Student: What kind of surface does this nanobody cover on dihydroorotase from Polaribacter? Both chains are numbered sequentially, without antibody numbering.

Target, possibly a single domain: MKSYLITVLIVLGSLSLNAQETKIEVKKGDIFEIVKPSGNNYKHINFPRKNIILKKGGVLTNQTVNGKEVIVTKVTKKNNGSTKIKVKPTDGTGFYKVIKSVSINFEEAIKSGEIRVKEDS

Starting binder: QVQLQESGGGLVQTGGSLRLSCKASGRIFNSFLMAWSRQAPGKQREFVASILWINDRGYYSGSVKGRFTVSRDNAKETVYLQMNDLKPEDSAVYYCAADSGGIDDDSDFLSYYWGRGTQVTVSS

Computed backbone of the complex, before any changes:
């Protein structure tokens, strides 16, 4: 896998450097940007179904999601080593105007380009 | 119960400054996010600035970035919006808002507490 899209962090532990593999670490408070999905729908961001969004008064345009800056509010490691995160927009707006928070399958979302690390400007 | 009380609005000349205050009572001050929004006549309410509990960092709309600063005073349970270099386009009713969820809230959908608003009028 060409996973070097994220800055490598060779870390901690003892002074002995053993950087055989780098992984993206995520923690509460980290900031990401939601990018455009590769198809009609986000595949690794677990939005509610479209009819539920509409019932709550939302809109289905990706313009209310694409480009949002989000902050990690919860990190859950699964048994298989994969990571699920929960995020909220930093501006207090809703995804599709009504969704407060959403879970993301972190490693797949980064790999697919659906989210990215927020760059300094 | 839960109360948000804005103050500090008024009439100011173009280029002037105002500081808005939002006093939050009870548990609302420790909301994940507190925000300022504004609504001008005939327009939709728009985001102005927010401050997040987790990192105490301010986030801004493009139209106010560099001119407005959000901050909070924990001892006074108050969030401020310092507005500098005011323009006629900044004239609006300014609302304080707080995310209704605490750290335990598992709700998927937006719910906000809103203040009653304070009028800001910038004359040319």
């Amino acid at each position: 896998m060409k996973s070097y899209l994220i800055t490598v962090l060779i870390v901690l532990g003892s002074l002995s450097l053993n950087a055989q593999e780098t992984k993206i670490e995520v923690k509460k408070g980290d900031i990401f940007e939601i990018v455009k999905p590769s198809g009609n729908n986000y595949k690794h961001i677990n939005f509610p179904r479209k009819n539920i969004i509409l019932k709550k008064g939302g809109v289905l345009t990706n313009q209310t999601v694409n480009g949002k800056e989000v902050i990690v509010t919860k990190v859950t490691k699964k048994n298989n080593g994969s990571t699920k995160i929960k995020v909220k927009p930093t501006d207090g707006t809703g995804f599709y105007k009504v969704i407060k928070s959403v879970s993301i399958n972190f490693e797949e979302a980064i790999k697919s380009g659906e989210i990215r690390v927020k760059e300094d400007s | 119960q839960v109360q948000l009380q804005e103050s500090g609005g008024g009439l100011v000349q173009t280029g002037g400054s105002l500081r808005l205050s939002c006093k939050a009572s009870g548990r609302i001050f420790n909301s994940f996010l507190m925000a300022w929004s504004r609504q001008a006549p005939g327009k939709q309410r728009e985001f102005v600035a927010s401050i997040l509990w987790i990192n105490d960092r301010g986030y801004y709309s493009g139209s106010v970035k560099g001119r407005f600063t959000v901050s909070r005073d924990n001892a006074k349970e108050t969030v401020y919006l310092q507005m500098n270099d005011l323009k006629p386009e900044d004239s609006a009713v300014y609302y304080c808002a707080a995310d209704s969820g605490g750290i335990d809230d598992d709700s998927d959908f937006l719910s906000y507490y809103w203040g009653r608003g304070t009028q800001v009028t910038v004359s040319s």

Tutor: Lysine-rich strands and loops, with acidic and hydrophobic patches and a little helix. All structures and outcomes here are computed, not measured. Each mutant is compared with the reference, the best design so far.

Student: What do D99E and D106L do in the binder's CDR3?

Tutor: The calculation disfavors them, and no reliable complex emerges. D99 forms salt bridges with target K88 and K100, and D106 with K86. Lengthening one acid or removing the other could upset these pairings.

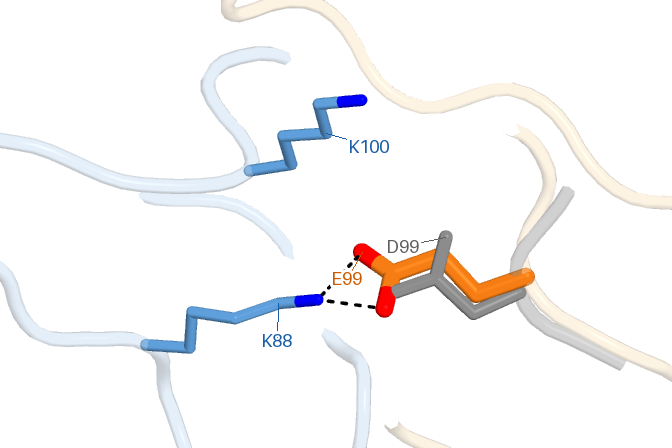
D99E near target K88 and K100, with the old side chain gray, the new one orange and target residues blue. In every panel, a dashed line is a polar contact in that particular model; some don't hold up in repeat predictions, and the text doesn't count them.

Student: And Y59R in CDR2 with I103F in CDR3?

Tutor: Computed binding goes up, making this the reference. Y59 rests against target E69 and T90; arginine adds a salt bridge to E69, a hydrogen bond to T90 and contact with D91. I103 has no lasting contact, whereas phenylalanine lies against target I71 and T73, its backbone bonding to K88. Either mutation could be responsible.

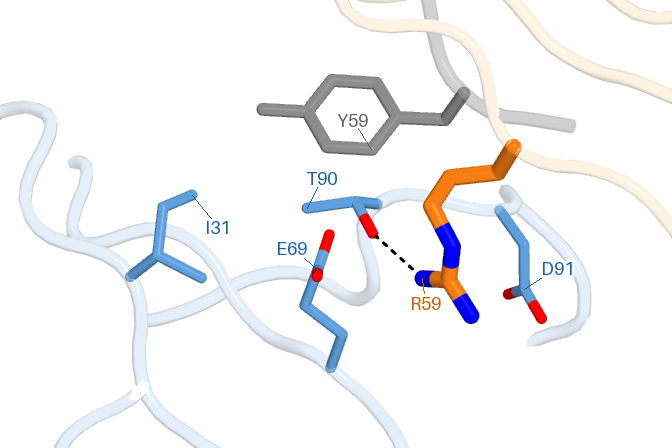
Y59R beside target I31, E69, T90 and D91.

Student: What about F109W in CDR3?

Tutor: It underperforms badly in silico. F109 touches target K56 and I99, but with tryptophan no dependable pose is found. The larger ring may be hard to accommodate in this version of the binder.

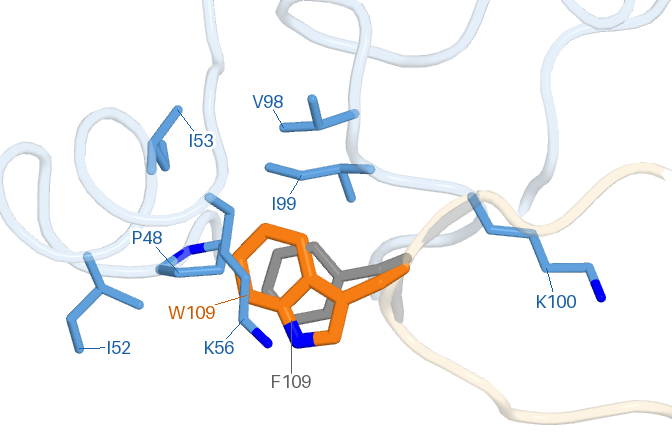
F109W among target residues including I52, K56 and I99.

Student: How does R59H fare with S107N in CDR3?

Tutor: The pair is predicted to bind more weakly. Histidine, shorter and mostly neutral, touches only target D91, losing the links to E69 and T90. Position 107 trades a backbone hydrogen bond to target S101 for contact with K100. The lost salt bridge is a plausible cause.

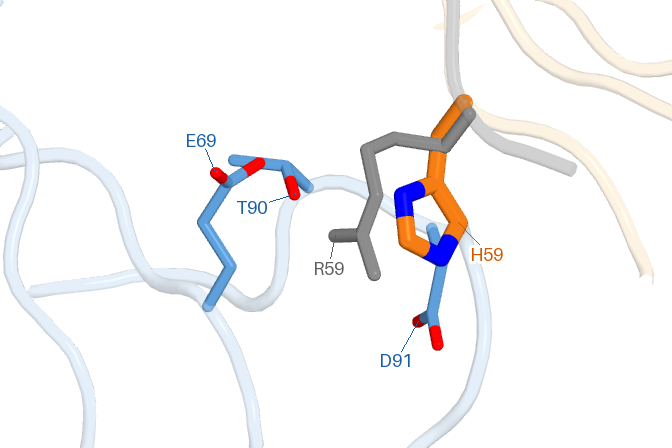
R59H with target E69, T90 and D91.

Student: Suppose we combine S50D in CDR2 with S107T?

Tutor: Computed binding drops sharply, leaving no trustworthy pose. S50 hydrogen-bonds to the backbone of target T90 and sits against D91, which might repel an aspartate. Threonine could also disturb the bond from binder 107 to target S101.

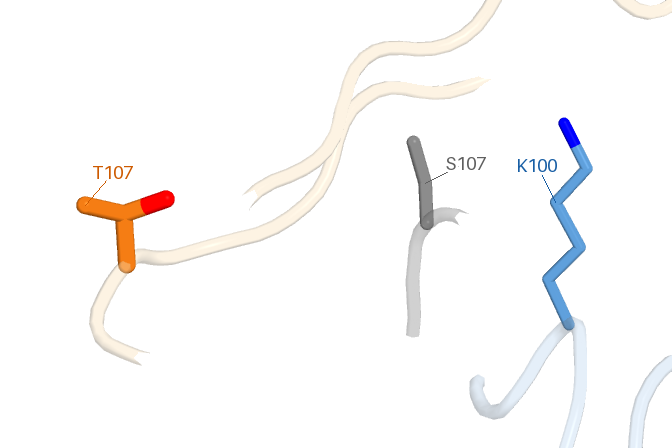
S107T laid onto the earlier design's pose, near target K100.

Student: And L110F with Y112L, both in CDR3?

Tutor: They are disfavored by the calculation. F110 retains leucine's backbone pairing with target V98 and spreads onto G92 and T93. L112 cannot make tyrosine's hydrogen bond to the G92 backbone. Binder F103 also loses target I71 and K88, so the extra bulk may shift the loop.

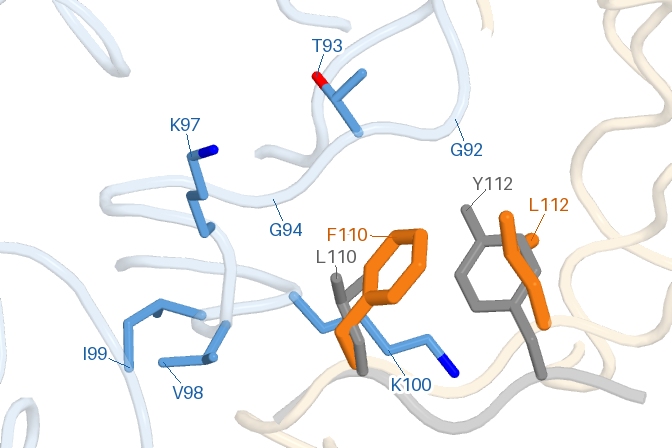
L110F and Y112L beside target G92, T93, G94 and V98.

Student: What happens with D56G in CDR2?

Tutor: It outperforms the reference in silico and replaces it. Neither residue steadily touches the target, so contacts offer no explanation. Glycine may ease a turn in the loop.

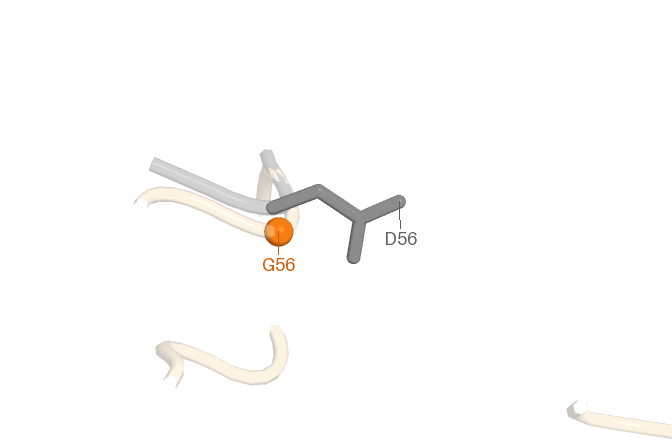
D56G, with no target residue close enough to draw.

Student: What does D108P do in CDR3?

Tutor: It is predicted to bind more tightly and is carried forward. Aspartate's salt bridge to target K86 disappears, as does the bond from binder S107 to target S101, but backbone pairing with K100 survives. Proline may stiffen the loop in a suitable shape.

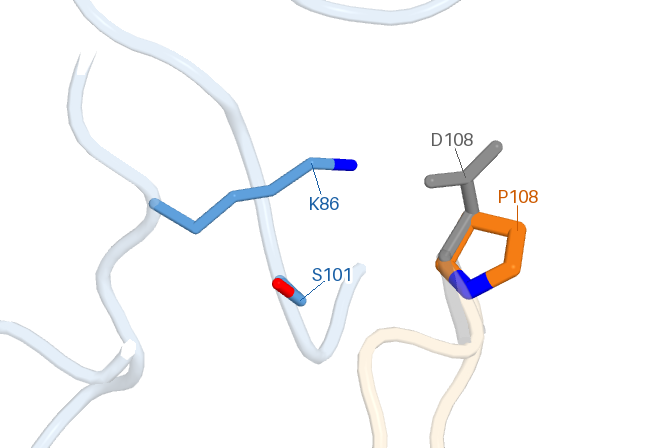
D108P near target K86 and S101.

Student: Now take I28L in CDR1, W53S in CDR2, and G102S and F109W in CDR3.

Tutor: The calculation favors the set, and all four stay. Binder positions 28 and 53 make no steady contact before or after, and 102 keeps its backbone bond to target K88. W109 holds phenylalanine's contacts with target I52, K56 and I99 and adds P48 and V98, a largely hydrophobic patch suited to a broad ring. Since F109W alone fares badly earlier, its effect seems to depend on the surrounding sequence, perhaps including P108.

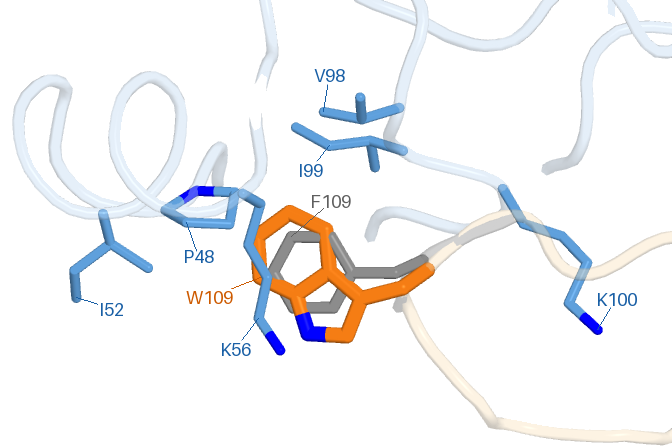
F109W among target P48, I52, K56, V98, I99 and K100.

Student: And N30S in CDR1?

Tutor: Computed binding is essentially unchanged, so the reference stands. Neither side chain makes lasting contact with the target.

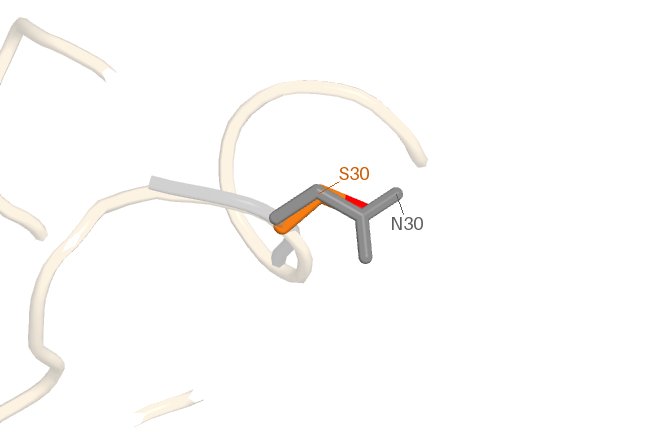
N30S, with no target residue near enough to show.

Student: What about G58T in CDR2 together with Y112L?

Tutor: This mutant is predicted to bind more tightly and becomes the reference. Position 58 has no steady contact either way, and L112 merely grazes target G92, giving up tyrosine's hydrogen bond. However, binder R57 now lies against target I31 and E69 and is clear of positively charged K118. Threonine may reposition its neighbor, though neither mutation is tested alone.

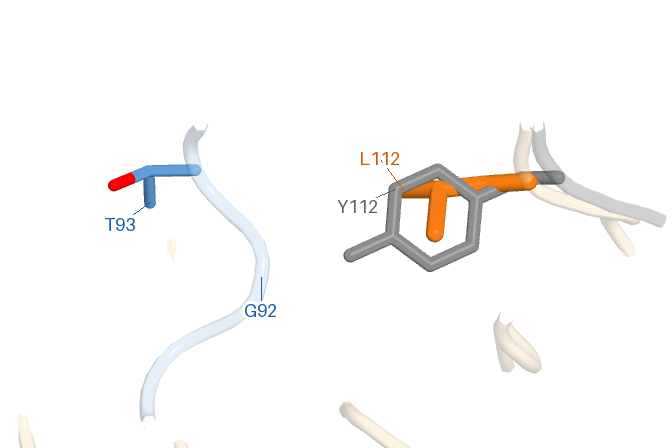
Y112L next to target G92 and T93.

Student: What if R59Y restores the original tyrosine?

Tutor: Computed binding goes down. Tyrosine touches target E69 and D91 but loses the salt bridge and the T90 hydrogen bond, and binder R57 packs less against E69. This single mutation suggests that arginine suits the acidic patch, despite target K118 nearby.

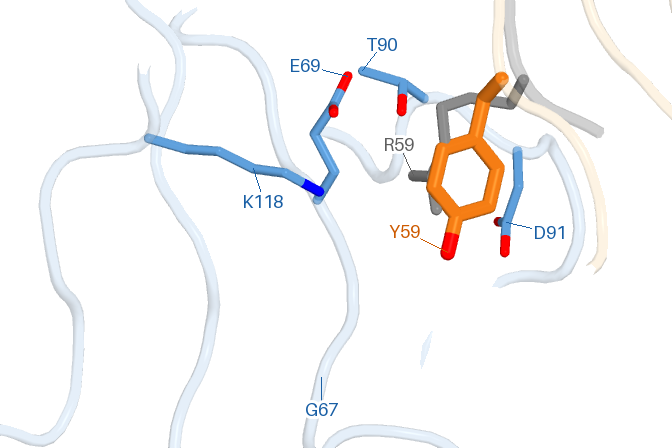
R59Y with target E69, T90, D91 and K118.

Student: How about L33M in CDR1, with S50K, R57A and F103S?

Tutor: They are strongly disfavored by the calculation, with no credible pose. Alanine removes R57's salt bridges to target E69 and D120, and serine removes the ring covering K28, I71 and T73. Lysine may crowd S50's place by target T90, while methionine alters the contact with G92. The blame cannot be apportioned.

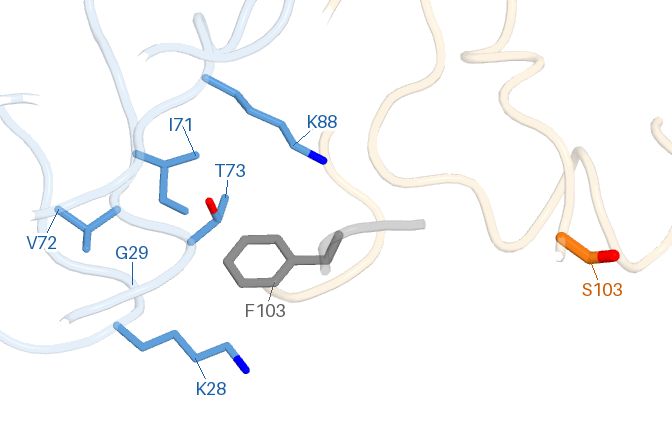
F103S laid onto the earlier design's pose, near target K28, I71, T73 and K88.

Student: And F32Y in CDR1, with R57D, G101D and L110H?

Tutor: This mutant falls far below the reference in silico, and its pose is uncertain. D57 would bring negative charge toward target E69 and D120, and H110 would put a polar ring where leucine meets V98. F32 lies against target I71 and K88, and binder G101 only brushes target K100. Charge repulsion is plausible but unproven.

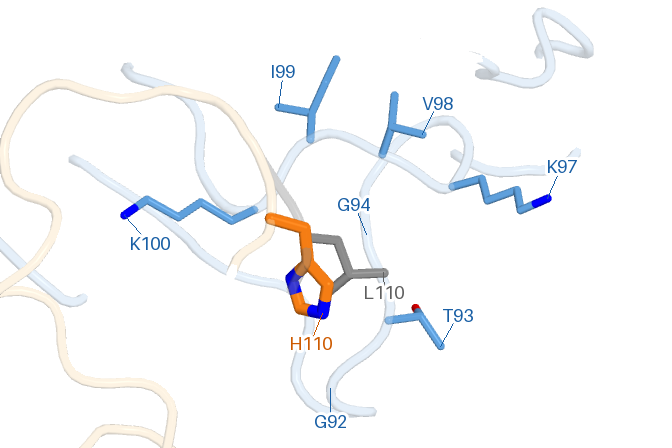
L110H near target G92, V98 and K100.

Student: What comes of R59F with S100G in CDR3?

Tutor: They are predicted to bind much more weakly. Phenylalanine touches target I31, E69 and T90 but offers no charge or side-chain hydrogen bond. Glycine loses serine's faint contact with target K100 and may loosen the loop. Binder F47, S50 and L52 also lose contacts around target T90 to T93.

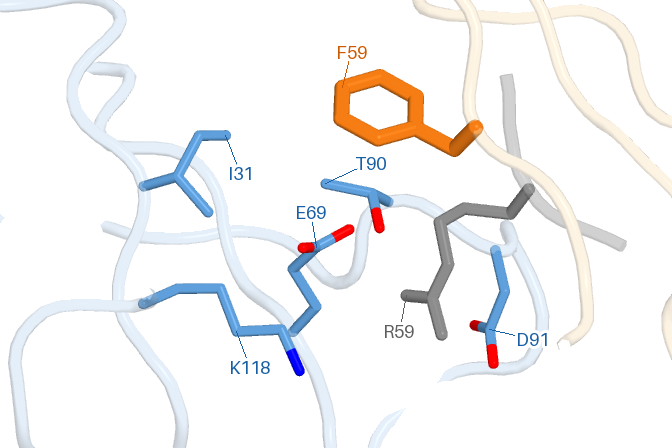
R59F beside target I31, E69, T90, D91 and K118.

Student: Which design comes out best overall?

Tutor: The reference established by G58T and Y112L. It has a confidently modelled interface and far outperforms the start in silico.

Its sequence is: QVQLQESGGGLVQTGGSLRLSCKASGRLFNSFLMAWSRQAPGKQREFVASILSINGRTRYSGSVKGRFTVSRDNAKETVYLQMNDLKPEDSAVYYCAADSGSFDDDSPWLSLYWGRGTQVTVSS

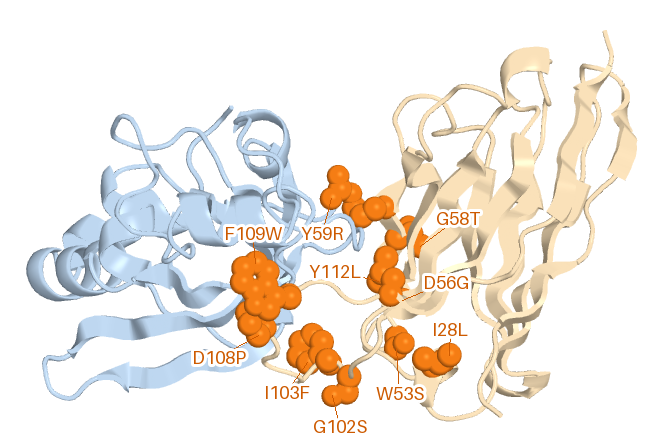
The final complex, target pale blue and binder pale orange, with side chains that differ from the start as orange spheres.

Student: So what does this target want from a binder?

Tutor: The predictions favor arginines at binder 57 and 59 facing target E69, with small, polar S50 against the T90 backbone. They favor hydrophobic cover, with F32, L52 and F103 around target I71, L110 on V98, and W109 between I52 and I99, although that tryptophan depends on context. In CDR3, binder D99 and D104 to D106 answer target K28, K74 and K100, while P108 and L110 pair with the target's backbone.

They argue against replacing R59 with a neutral ring. More tentatively, since these mutations come in groups, avoid charge at binder 50, acid at 57, a small residue at 103 and rings at 110.